# Minibinder design against a bacterial LuxR-family transcriptional regulator

Target sequence: MNRELHQLFSDTSDHVGSAPRIPVRDGSIALRLIDGRERGVLLQRIHTRRDGSVVVLLFDGSDRAQLTEFLENDPYNDVLAPQYRAIVDSVERRQHRSASVRPIASVADCYSELDVLALMRTVCATRGGTYALFHWLSMSATSPVAGGVIDTHVILAACPPNWLQVYERRVVTDPVLEYARSNVMPARGFESFGSSNGPWFAREAALYGLRSNVFLPANRGSDEGKVFGLLHVSSSEARPAGEDTIWQGQRELRGLAEELLDWPAIRFRRAAAAQYQLSDAERIVLQWIRRGGDATHAAADLALTQRQIYRLYKSIKIKMGRDDIRACARMASDAGLIDRVD

Starting binder sequence: SLSRNFNLMVAMLLSEKDLPLFIKNYDELSKLHDKYLKELREVQKENKGDEEVEEKALEKVKEFLKKRFGYGIGEPMLIQFFKIMARERLRAER

Computed backbone of the complex, before any changes:
Amino acid sequence: MNRELHQLFSDTSDHVGSAPRIPVRDGSIALRLIDGRERGVLLQRIHTRRDGSVVVLLFDGSDRAQLTEFLENDPYNDVLAPQYRAIVDSVERRQHRSASVRPIASVADCYSELDVLALMRTVCATRGGTYALFHWLSMSATSPVAGGVIDTHVILAACPPNWLQVYERRVVTDPVLEYARSNVMPARGFESFGSSNGPWFAREAALYGLRSNVFLPANRGSDEGKVFGLLHVSSSEARPAGEDTIWQGQRELRGLAEELLDWPAIRFRRAAAAQYQLSDAERIVLQWIRRGGDATHAAADLALTQRQIYRLYKSIKIKMGRDDIRACARMASDAGLIDRVD
Amino acid sequence: SLSRNFNLMVAMLLSEKDLPLFIKNYDELSKLHDKYLKELREVQKENKGDEEVEEKALEKVKEFLKKRFGYGIGEPMLIQFFKIMARERLRAER
């Protein structure tokens, strides 16, 4: 128990030295706990299929009763039961810790997925949303006749976890995912897409309290990949009143959806910034190099001598562990520490 | 090589522990991706069975990820992202 729990937790990460992938009928499954300390516990369920597709569920694991029900309804609970039991026991012990979450005003102010979850929950609640989910999706268009095939699907969920189990069983038939891929306008209800699957999703979601549903695509700034987002806000109040209330807030909720889509970039940039610790002057130097400039341009911009700029080059190379200043500039650009140059 | 959009996809899925390890190993991962892409181009030219050769081309990447990430909790996600990036790159070259 304690040894396995220690391996499932770390100080600030999901260090899980003994939480391997477990083979199942159609792929592999892993569970991870992410210790948010005072902010709670995030449960991550990863299902990697034999075809290489990945589905990741992320939700607040702090409610033991909901977590237990989630685990009991998992289609692979028979092979995961020991790991689930250790997880449930760990969550029970953490219920005596402070769960006070500091106010967060925007996604840019979040430090972790638990902060993002709390922000999403709070903003959606002010707009009549009992529950909310955010999807990050990558879908390929490999068939000219059919919609895309899901490559990667990550769900951050502020909803009853049992809905996630039901949803995952039929996720590839969810008409909203295909809509969100290429559409920017919000939509109301699972049945608004003309799919024969819409009524099933509407009925099943209602059983878990998702009785009114509004969907807000987020796909701005996705310029290289097929990664896009979808904010799903739901209410325990039935249609049409529950939808009308959420709909009145759609301008703010669309803004939230686009901010949520940015979270991975913010997270990556912060990790790179913490690791490299570049000064403002060093970032300006790298920006010039990335634009095709040289030490003369940077010297003029910073009001420094060229000798001083070459000292910054040396500092950058040491901090980033690279011998080539152009390689430093490319990494800084890829990490979001400086602006891109197309 | 790796790209900003690949880094964003990785940042969705890697833990607070694994993300710094990815950043630390970024250059080597980028070289491995370039090698993987080169091997896929050779398979494409020969028009042979892609699945078995693709898996063999990924073996060095899998070994590297296992060595640097332990049990490779991020390994299946990184492998999938490597495949996606390579397929998109080959399609864009046509």

All structures and changes in binding described here are computed, not measured.

## Helix 2 and helix 4

With Pro20Leu and Ile79Leu, the binder is predicted to grip the target better than the starting design. In helix 2, Pro20 only grazes the target's Gln275, whereas Leu20 rests against its Ala271. Leucine plausibly suits both a helix and this small nonpolar contact, although the two substitutions are not tested separately. Position 79, in helix 4, has no lasting contact before or after. The binder shifts, bringing its Met9 onto target Trp136 and breaking the hydrogen bond from its Tyr26 to target Asp334. This candidate becomes the parent sequence.

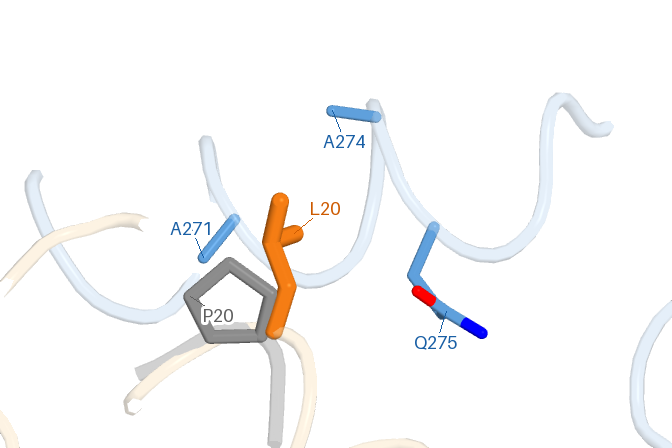
Pro20Leu, with the old side chain in gray, the new one in orange, and target residues Ala271, Ala274 and Gln275 in blue. Here and below, any dashes link polar atoms that lie close in one sampled model; the text counts only contacts that most of the models share.

Binding is next evaluated for Glu16Lys and Leu19Tyr, which are predicted to hurt it badly. Both lie in helix 2, where the parent's Glu16 brushes target Arg267 and its Leu19 nestles against target Arg267, Phe268 and Ala271. The candidate cannot be placed reliably, so charge repulsion from lysine and crowding by tyrosine remain guesses. The parent sequence stays.

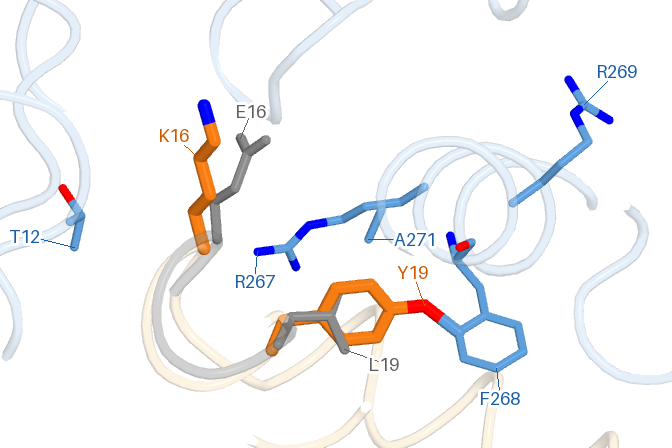
Leu19Tyr and Glu16Lys, shown with target residues including Arg267, Phe268 and Ala271.

In our computational screen, Phe82Arg with Ile84Lys is predicted to strengthen binding greatly. Neither new helix 4 residue holds a contact with the target, and Ile84's packing against target Asp151 disappears. Instead the binder settles differently: its Leu79 meets target Val54 and its Lys83 meets target Gly52 and Asp151, while its Met9 and Met77 leave target Trp136 and Ile46, respectively. Replacing hydrophobic side chains with charged ones may favor this placement, in which they lie outside the interface. Both substitutions join the parent sequence.

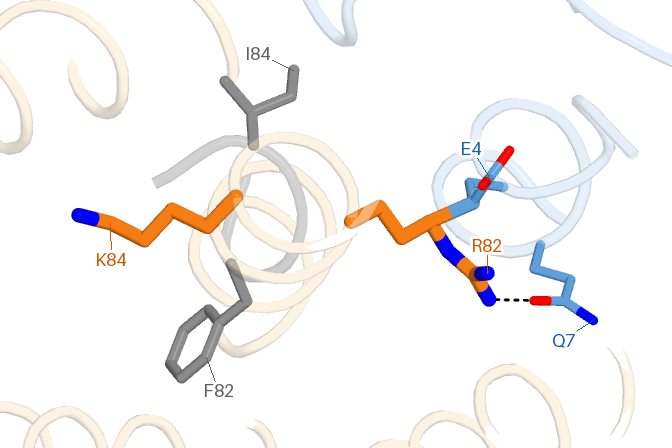
Phe82Arg and Ile84Lys, with the old binder overlaid on the new pose and target Glu4 and Gln7 drawn.

## Helix 1 and its neighboring helices

Bearing Asn7Phe and Leu90Met, the binder is expected to bind far less strongly. In helix 1, Phe7 keeps Asn7's contact with target Phe268 and adds target Asp334. In helix 4, Met90 only skims target Asp51, against which Leu90 packs, and the binder moves. A bulky ring beside a carboxylate could be costly, as could the looser contact at position 90. Neither substitution is kept.

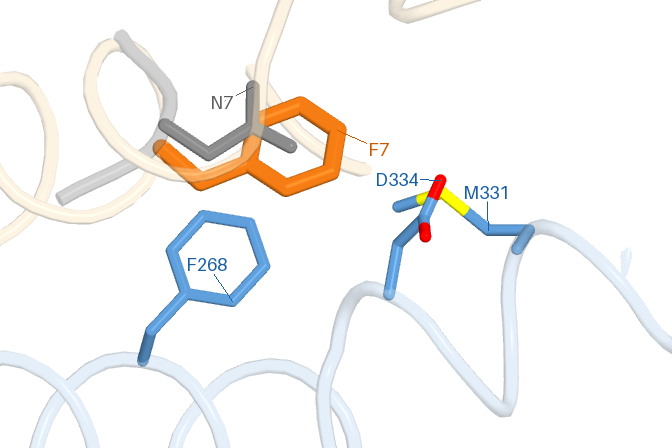
Asn7Phe beside target Phe268, Met331 and Asp334.

The Leu79Ile and Arg82Phe variant binds worse than the parent sequence in the prediction. Both substitutions restore starting residues. Ile79 lacks leucine's contact with target Val54, while position 82 remains out of contact. As the binder shifts, its Phe81 takes over Val54, but its Lys83 loses target Gly52 and a salt bridge to target Asp151. This suggests that the parent's placement of helix 4 is preferable, and the parent is retained.

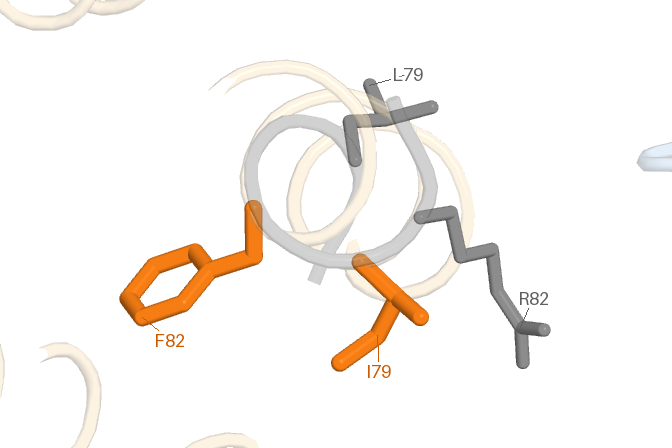
Leu79Ile and Arg82Phe, with the old binder overlaid on the new pose and no target residue near enough to draw.

With Met12Leu and Arg94Tyr, the modelled binder grips the target worse. Met12, in helix 1, lies among target Glu113, Val154, Trp263 and Pro264 and makes a backbone hydrogen bond to target Gln44. Leu12 gains target Trp136 but gives up Glu113 and Trp263, and binder residues 12 and 13 both lose their bonds to Gln44. Position 94 has no stable contact in either form, so the shorter, branched leucine is the likelier cause. The candidate is dropped.

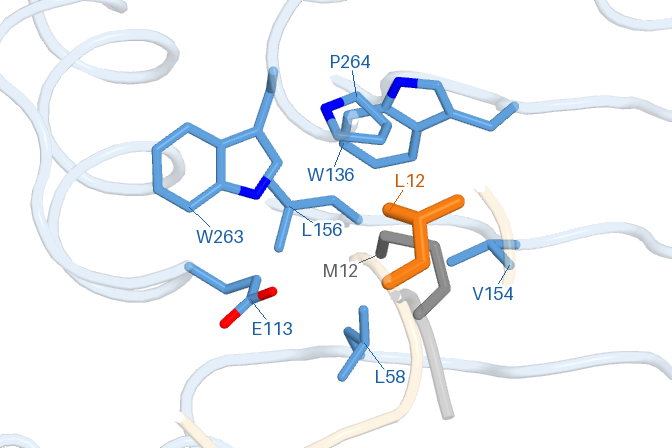
Met12Leu among target residues including Glu113, Trp136, Val154, Trp263 and Pro264.

Binding is computed for Leu20Pro and Arg82Phe, which hurt it severely. Proline trades packing on target Ala271 for a faint touch on Gln275, and Phe82 again finds no partner. In the altered pose, the binder's Leu79 leaves target Val54 and its Lys83 leaves target Gly52 and Asp151. The loss exceeds that of the earlier candidate carrying Arg82Phe, which suggests that Leu20 matters. The parent sequence is unchanged.

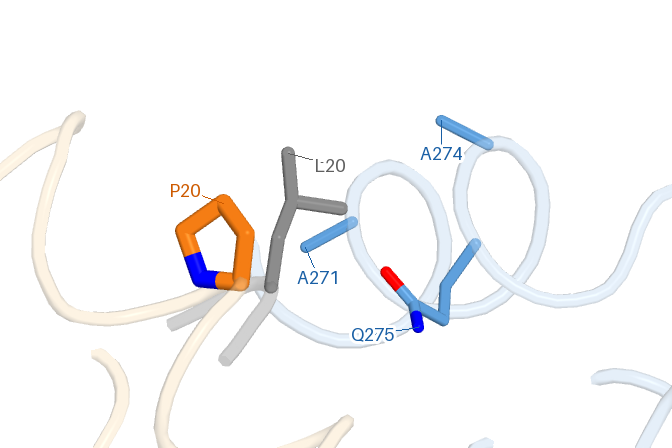
Leu20Pro near target Ala271, Ala274 and Gln275.

## The target's Asp51 loop and Phe268 helix

Our screen predicts that Arg87Glu with Leu90Glu weakens binding greatly. The parent's Arg87 forms a salt bridge with target Asp151, hydrogen-bonds to the backbones of target Asp51 and Ile150, and leans on target Val149. Glu87 exchanges all of this for contact with target Thr142, which Glu90 also grazes after leaving Asp51. Two new negative charges probably suit these aspartates poorly, and the binder repositions. Both substitutions are discarded.

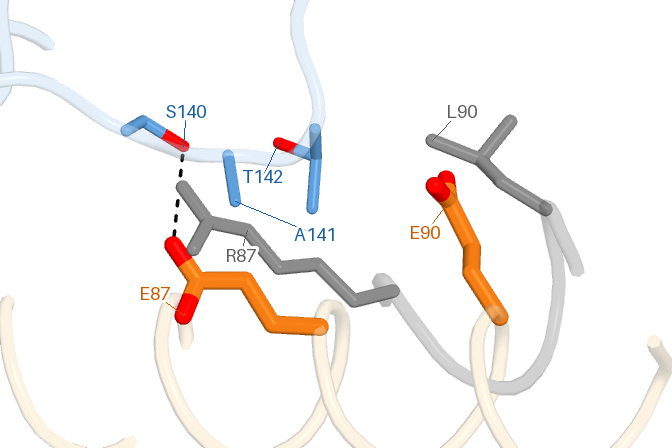
Arg87Glu and Leu90Glu, with the old binder overlaid on the new pose beside target Ser140, Ala141 and Thr142.

Carrying Leu14Trp and Ile23Met, the binder is predicted to bind much less strongly. Loop position 14 keeps its backbone hydrogen bond to target Arg267. Like Ile23, Met23 sits against target Phe268, Ala271, Ala272 and Gln275, but it swaps packing on Tyr276 for Met331, and the pose changes. Flexible methionine may fill this site less snugly, although such modest contact differences do not explain so large a loss. The parent sequence stands.

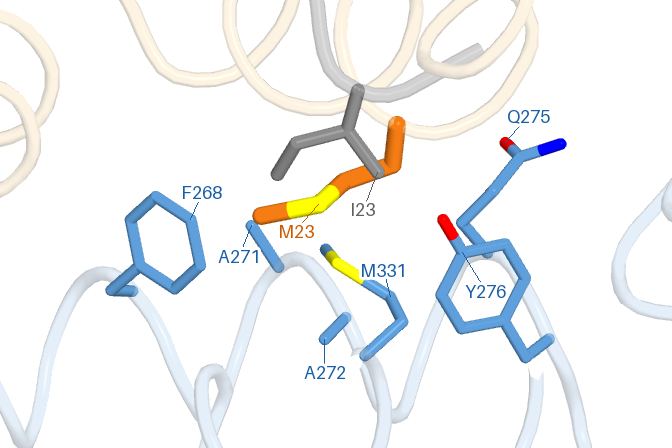
Ile23Met among target Phe268, Ala271, Ala272, Gln275, Tyr276 and Met331.

The Glu16Trp and Lys24Tyr variant is expected to bind far worse. In the parent's helix 2, Glu16 lies at the edge of target Arg267 and Lys24 rests on target Gln275. No dependable pose emerges for the candidate, so its contacts cannot explain the result. Two large aromatic rings may be hard to accommodate, or the lost negative charge may matter. Neither substitution is carried forward.

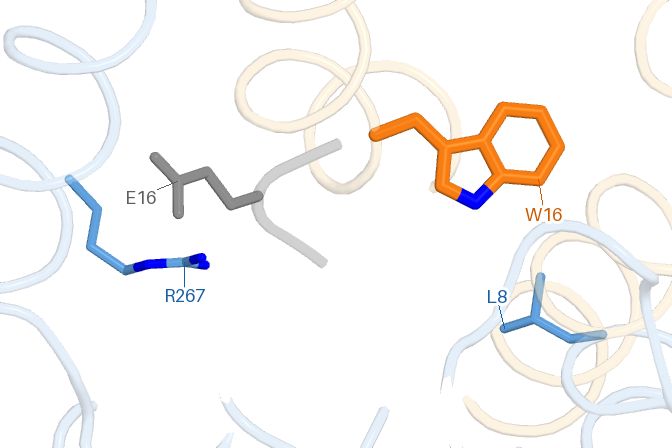
Glu16Trp, with the variant overlaid on the parent's pose and target Leu8 and Arg267 drawn.

## The target's strands around Gln44

With Met12Phe and Gly72Ala, the binder's predicted grip is about the same. Phe12 preserves the backbone bond to target Gln44 and the packing on Val154, Trp263 and Pro264, exchanging Glu113 for Trp136. Loop residue Ala72 just reaches target Ser18, and a shift brings binder Glu16 to target Tyr111. Phenylalanine seems to supply the reach that leucine lacks at position 12. With no clear gain, the parent sequence remains.

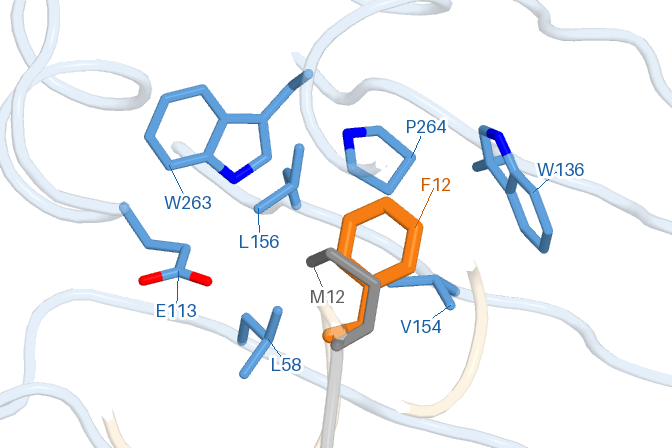
Met12Phe among target residues including Glu113, Trp136, Val154, Trp263 and Pro264.

Binding is modelled for Leu13Val and Leu20Met, which hurt it sharply. Leu13 packs against target Ile46 and makes a backbone hydrogen bond to target Gln44, whereas the smaller Val13 makes only glancing contacts. Met20 extends from target Ala271 to Ala274 and Gln275, yet the displaced binder loses the contacts of its Leu8, Met12 and Leu79 with target Trp136, Trp263 and Val54, respectively. A loosened helix 1 may outweigh the wider contact at position 20. The candidate is set aside.

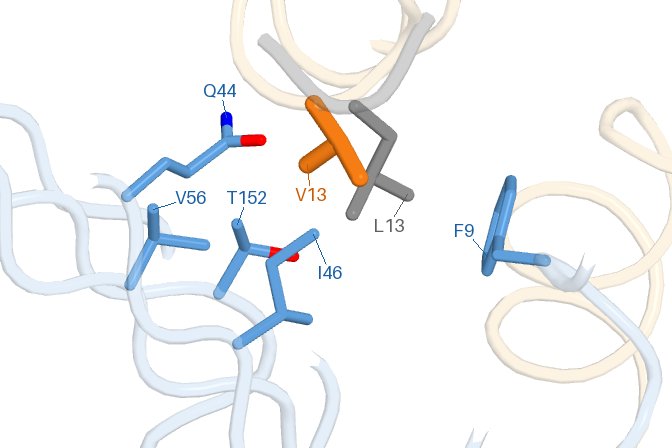
Leu13Val near target Phe9, Gln44, Ile46, Val56 and Thr152.

In the screen, Leu13Lys with Glu16Lys is predicted to weaken binding drastically. The first substitution puts a charge where leucine meets the target's nonpolar Ile46, and the second reverses a charge near its Arg267. Either could be unfavorable, but the candidate's position on the target is too uncertain to tell. The parent sequence is kept.

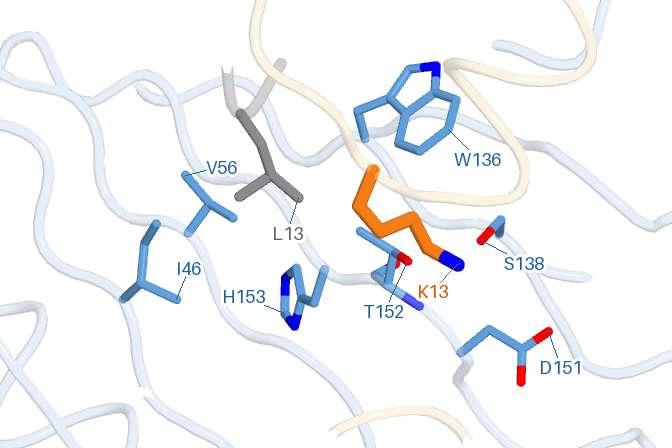
Leu13Lys, with the variant overlaid on the parent's pose near target residues including Ile46, Val56, Trp136 and Thr152.

## Around the target's Asp51 and Arg267

Bearing Asp18Glu and Ala86Phe, the binder binds with roughly unchanged predicted strength. Asp18 has no regular partner, while the longer Glu18 forms a salt bridge with target Arg32. Phe86 lies against target Arg50 and Asp51, which alanine hardly reaches. These added contacts bring no evident benefit, perhaps because shielding charged groups from water offsets the gain. Neither substitution is adopted.

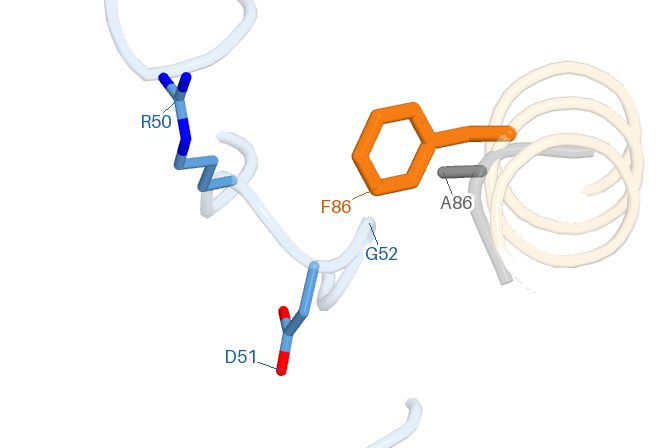
Ala86Phe beside target Arg50, Asp51 and Gly52.

The Leu14Trp and Leu90Asn variant is computed to bind far worse. Trp14 again retains the backbone bond to target Arg267, while Asn90 scarcely meets target Asp51. Helix 1 gains contacts through Met9, but its Asn7, Leu8 and Ala11 lose their packing on target Phe268, Trp136 and Pro264, respectively. Tryptophan may disturb the adjacent helix, though its effect cannot be separated from the loss of Leu90. The parent sequence stays.

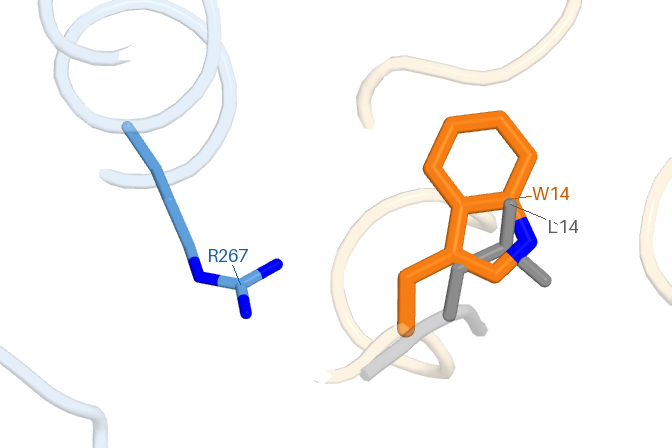
Leu14Trp next to target Arg267.

With Leu19Arg and Asp27Trp, the binder is predicted to grip the target far worse. Arg19 gains a salt bridge to target Glu113, but leaves Phe268 and Ala271 and sits close to the positively charged Arg267. Trp27 replaces a salt bridge to target Arg322 with packing on Arg322, Ala327, Arg330 and Met331. The binder moves, and its Ala11 and Leu14 lose their backbone bonds to Arg267. Poorer charge matching and lost nonpolar packing are plausible causes. This candidate is not retained.

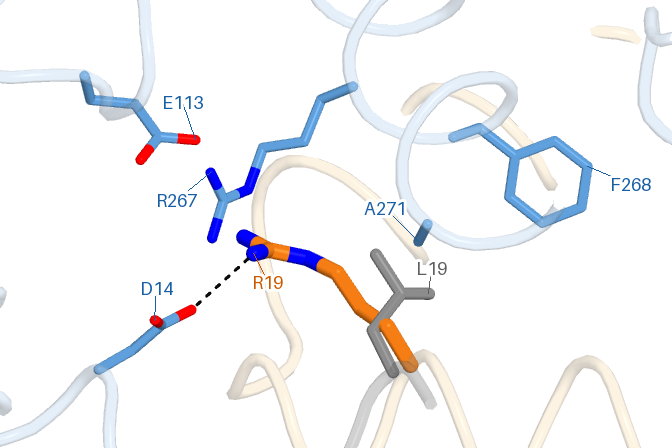
Leu19Arg among target Asp14, Glu113, Arg267, Phe268 and Ala271.

## The whole interface

The best design carries Pro20Leu, Ile79Leu, Phe82Arg and Ile84Lys. It is predicted to bind far better than the starting design, and its interface is modelled with confidence.

Final binder sequence: SLSRNFNLMVAMLLSEKDLLLFIKNYDELSKLHDKYLKELREVQKENKGDEEVEEKALEKVKEFLKKRFGYGIGEPMLLQFRKKMARERLRAER

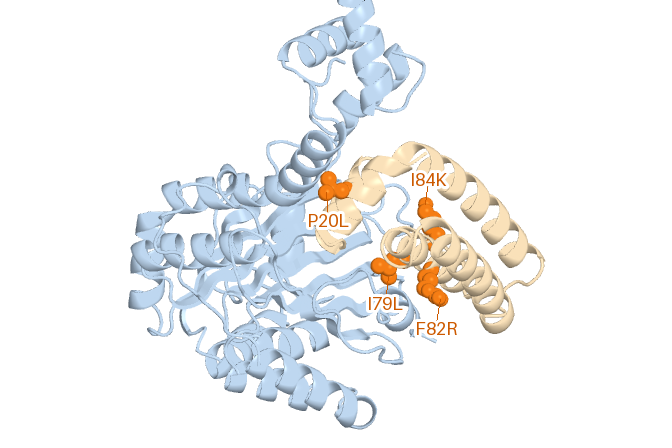
The final complex, with the target in pale blue, the binder in pale orange and side chains that differ from the start as orange spheres.

The predictions favor nonpolar packing by helices 1 and 2, combined with positive charge on helix 4. Because substitutions come in pairs, preferences at single positions are inferences.

In helix 1, the binder's Leu8, Ala11 and Met12 cover the target surface around Pro264. Position 12 appears to need a long or large hydrophobic residue, methionine or phenylalanine, while position 13 favors leucine against target Ile46. Backbone hydrogen bonds to target Gln44 and Arg267 are worth preserving. In helix 2, Leu19, Leu20, Phe22 and Ile23 provide a hydrophobic face for the target's Phe268 helix, and acidic Asp27 pairs with target Arg322.

In helix 4, the favored arrangement sets Leu79 on target Val54, basic Lys83 and Arg87 beside target Asp151, and Leu90 on target Asp51. The charged pair Arg82 and Lys84 is preferred to the original hydrophobic pair, even without direct contact.

The predictions argue against proline at binder position 20, tryptophan at 14, valine or lysine at 13, positive or aromatic residues at 16 and 19, and acids at 87 and 90. Extra contacts alone do not reliably improve predicted binding, especially when they displace those already in place.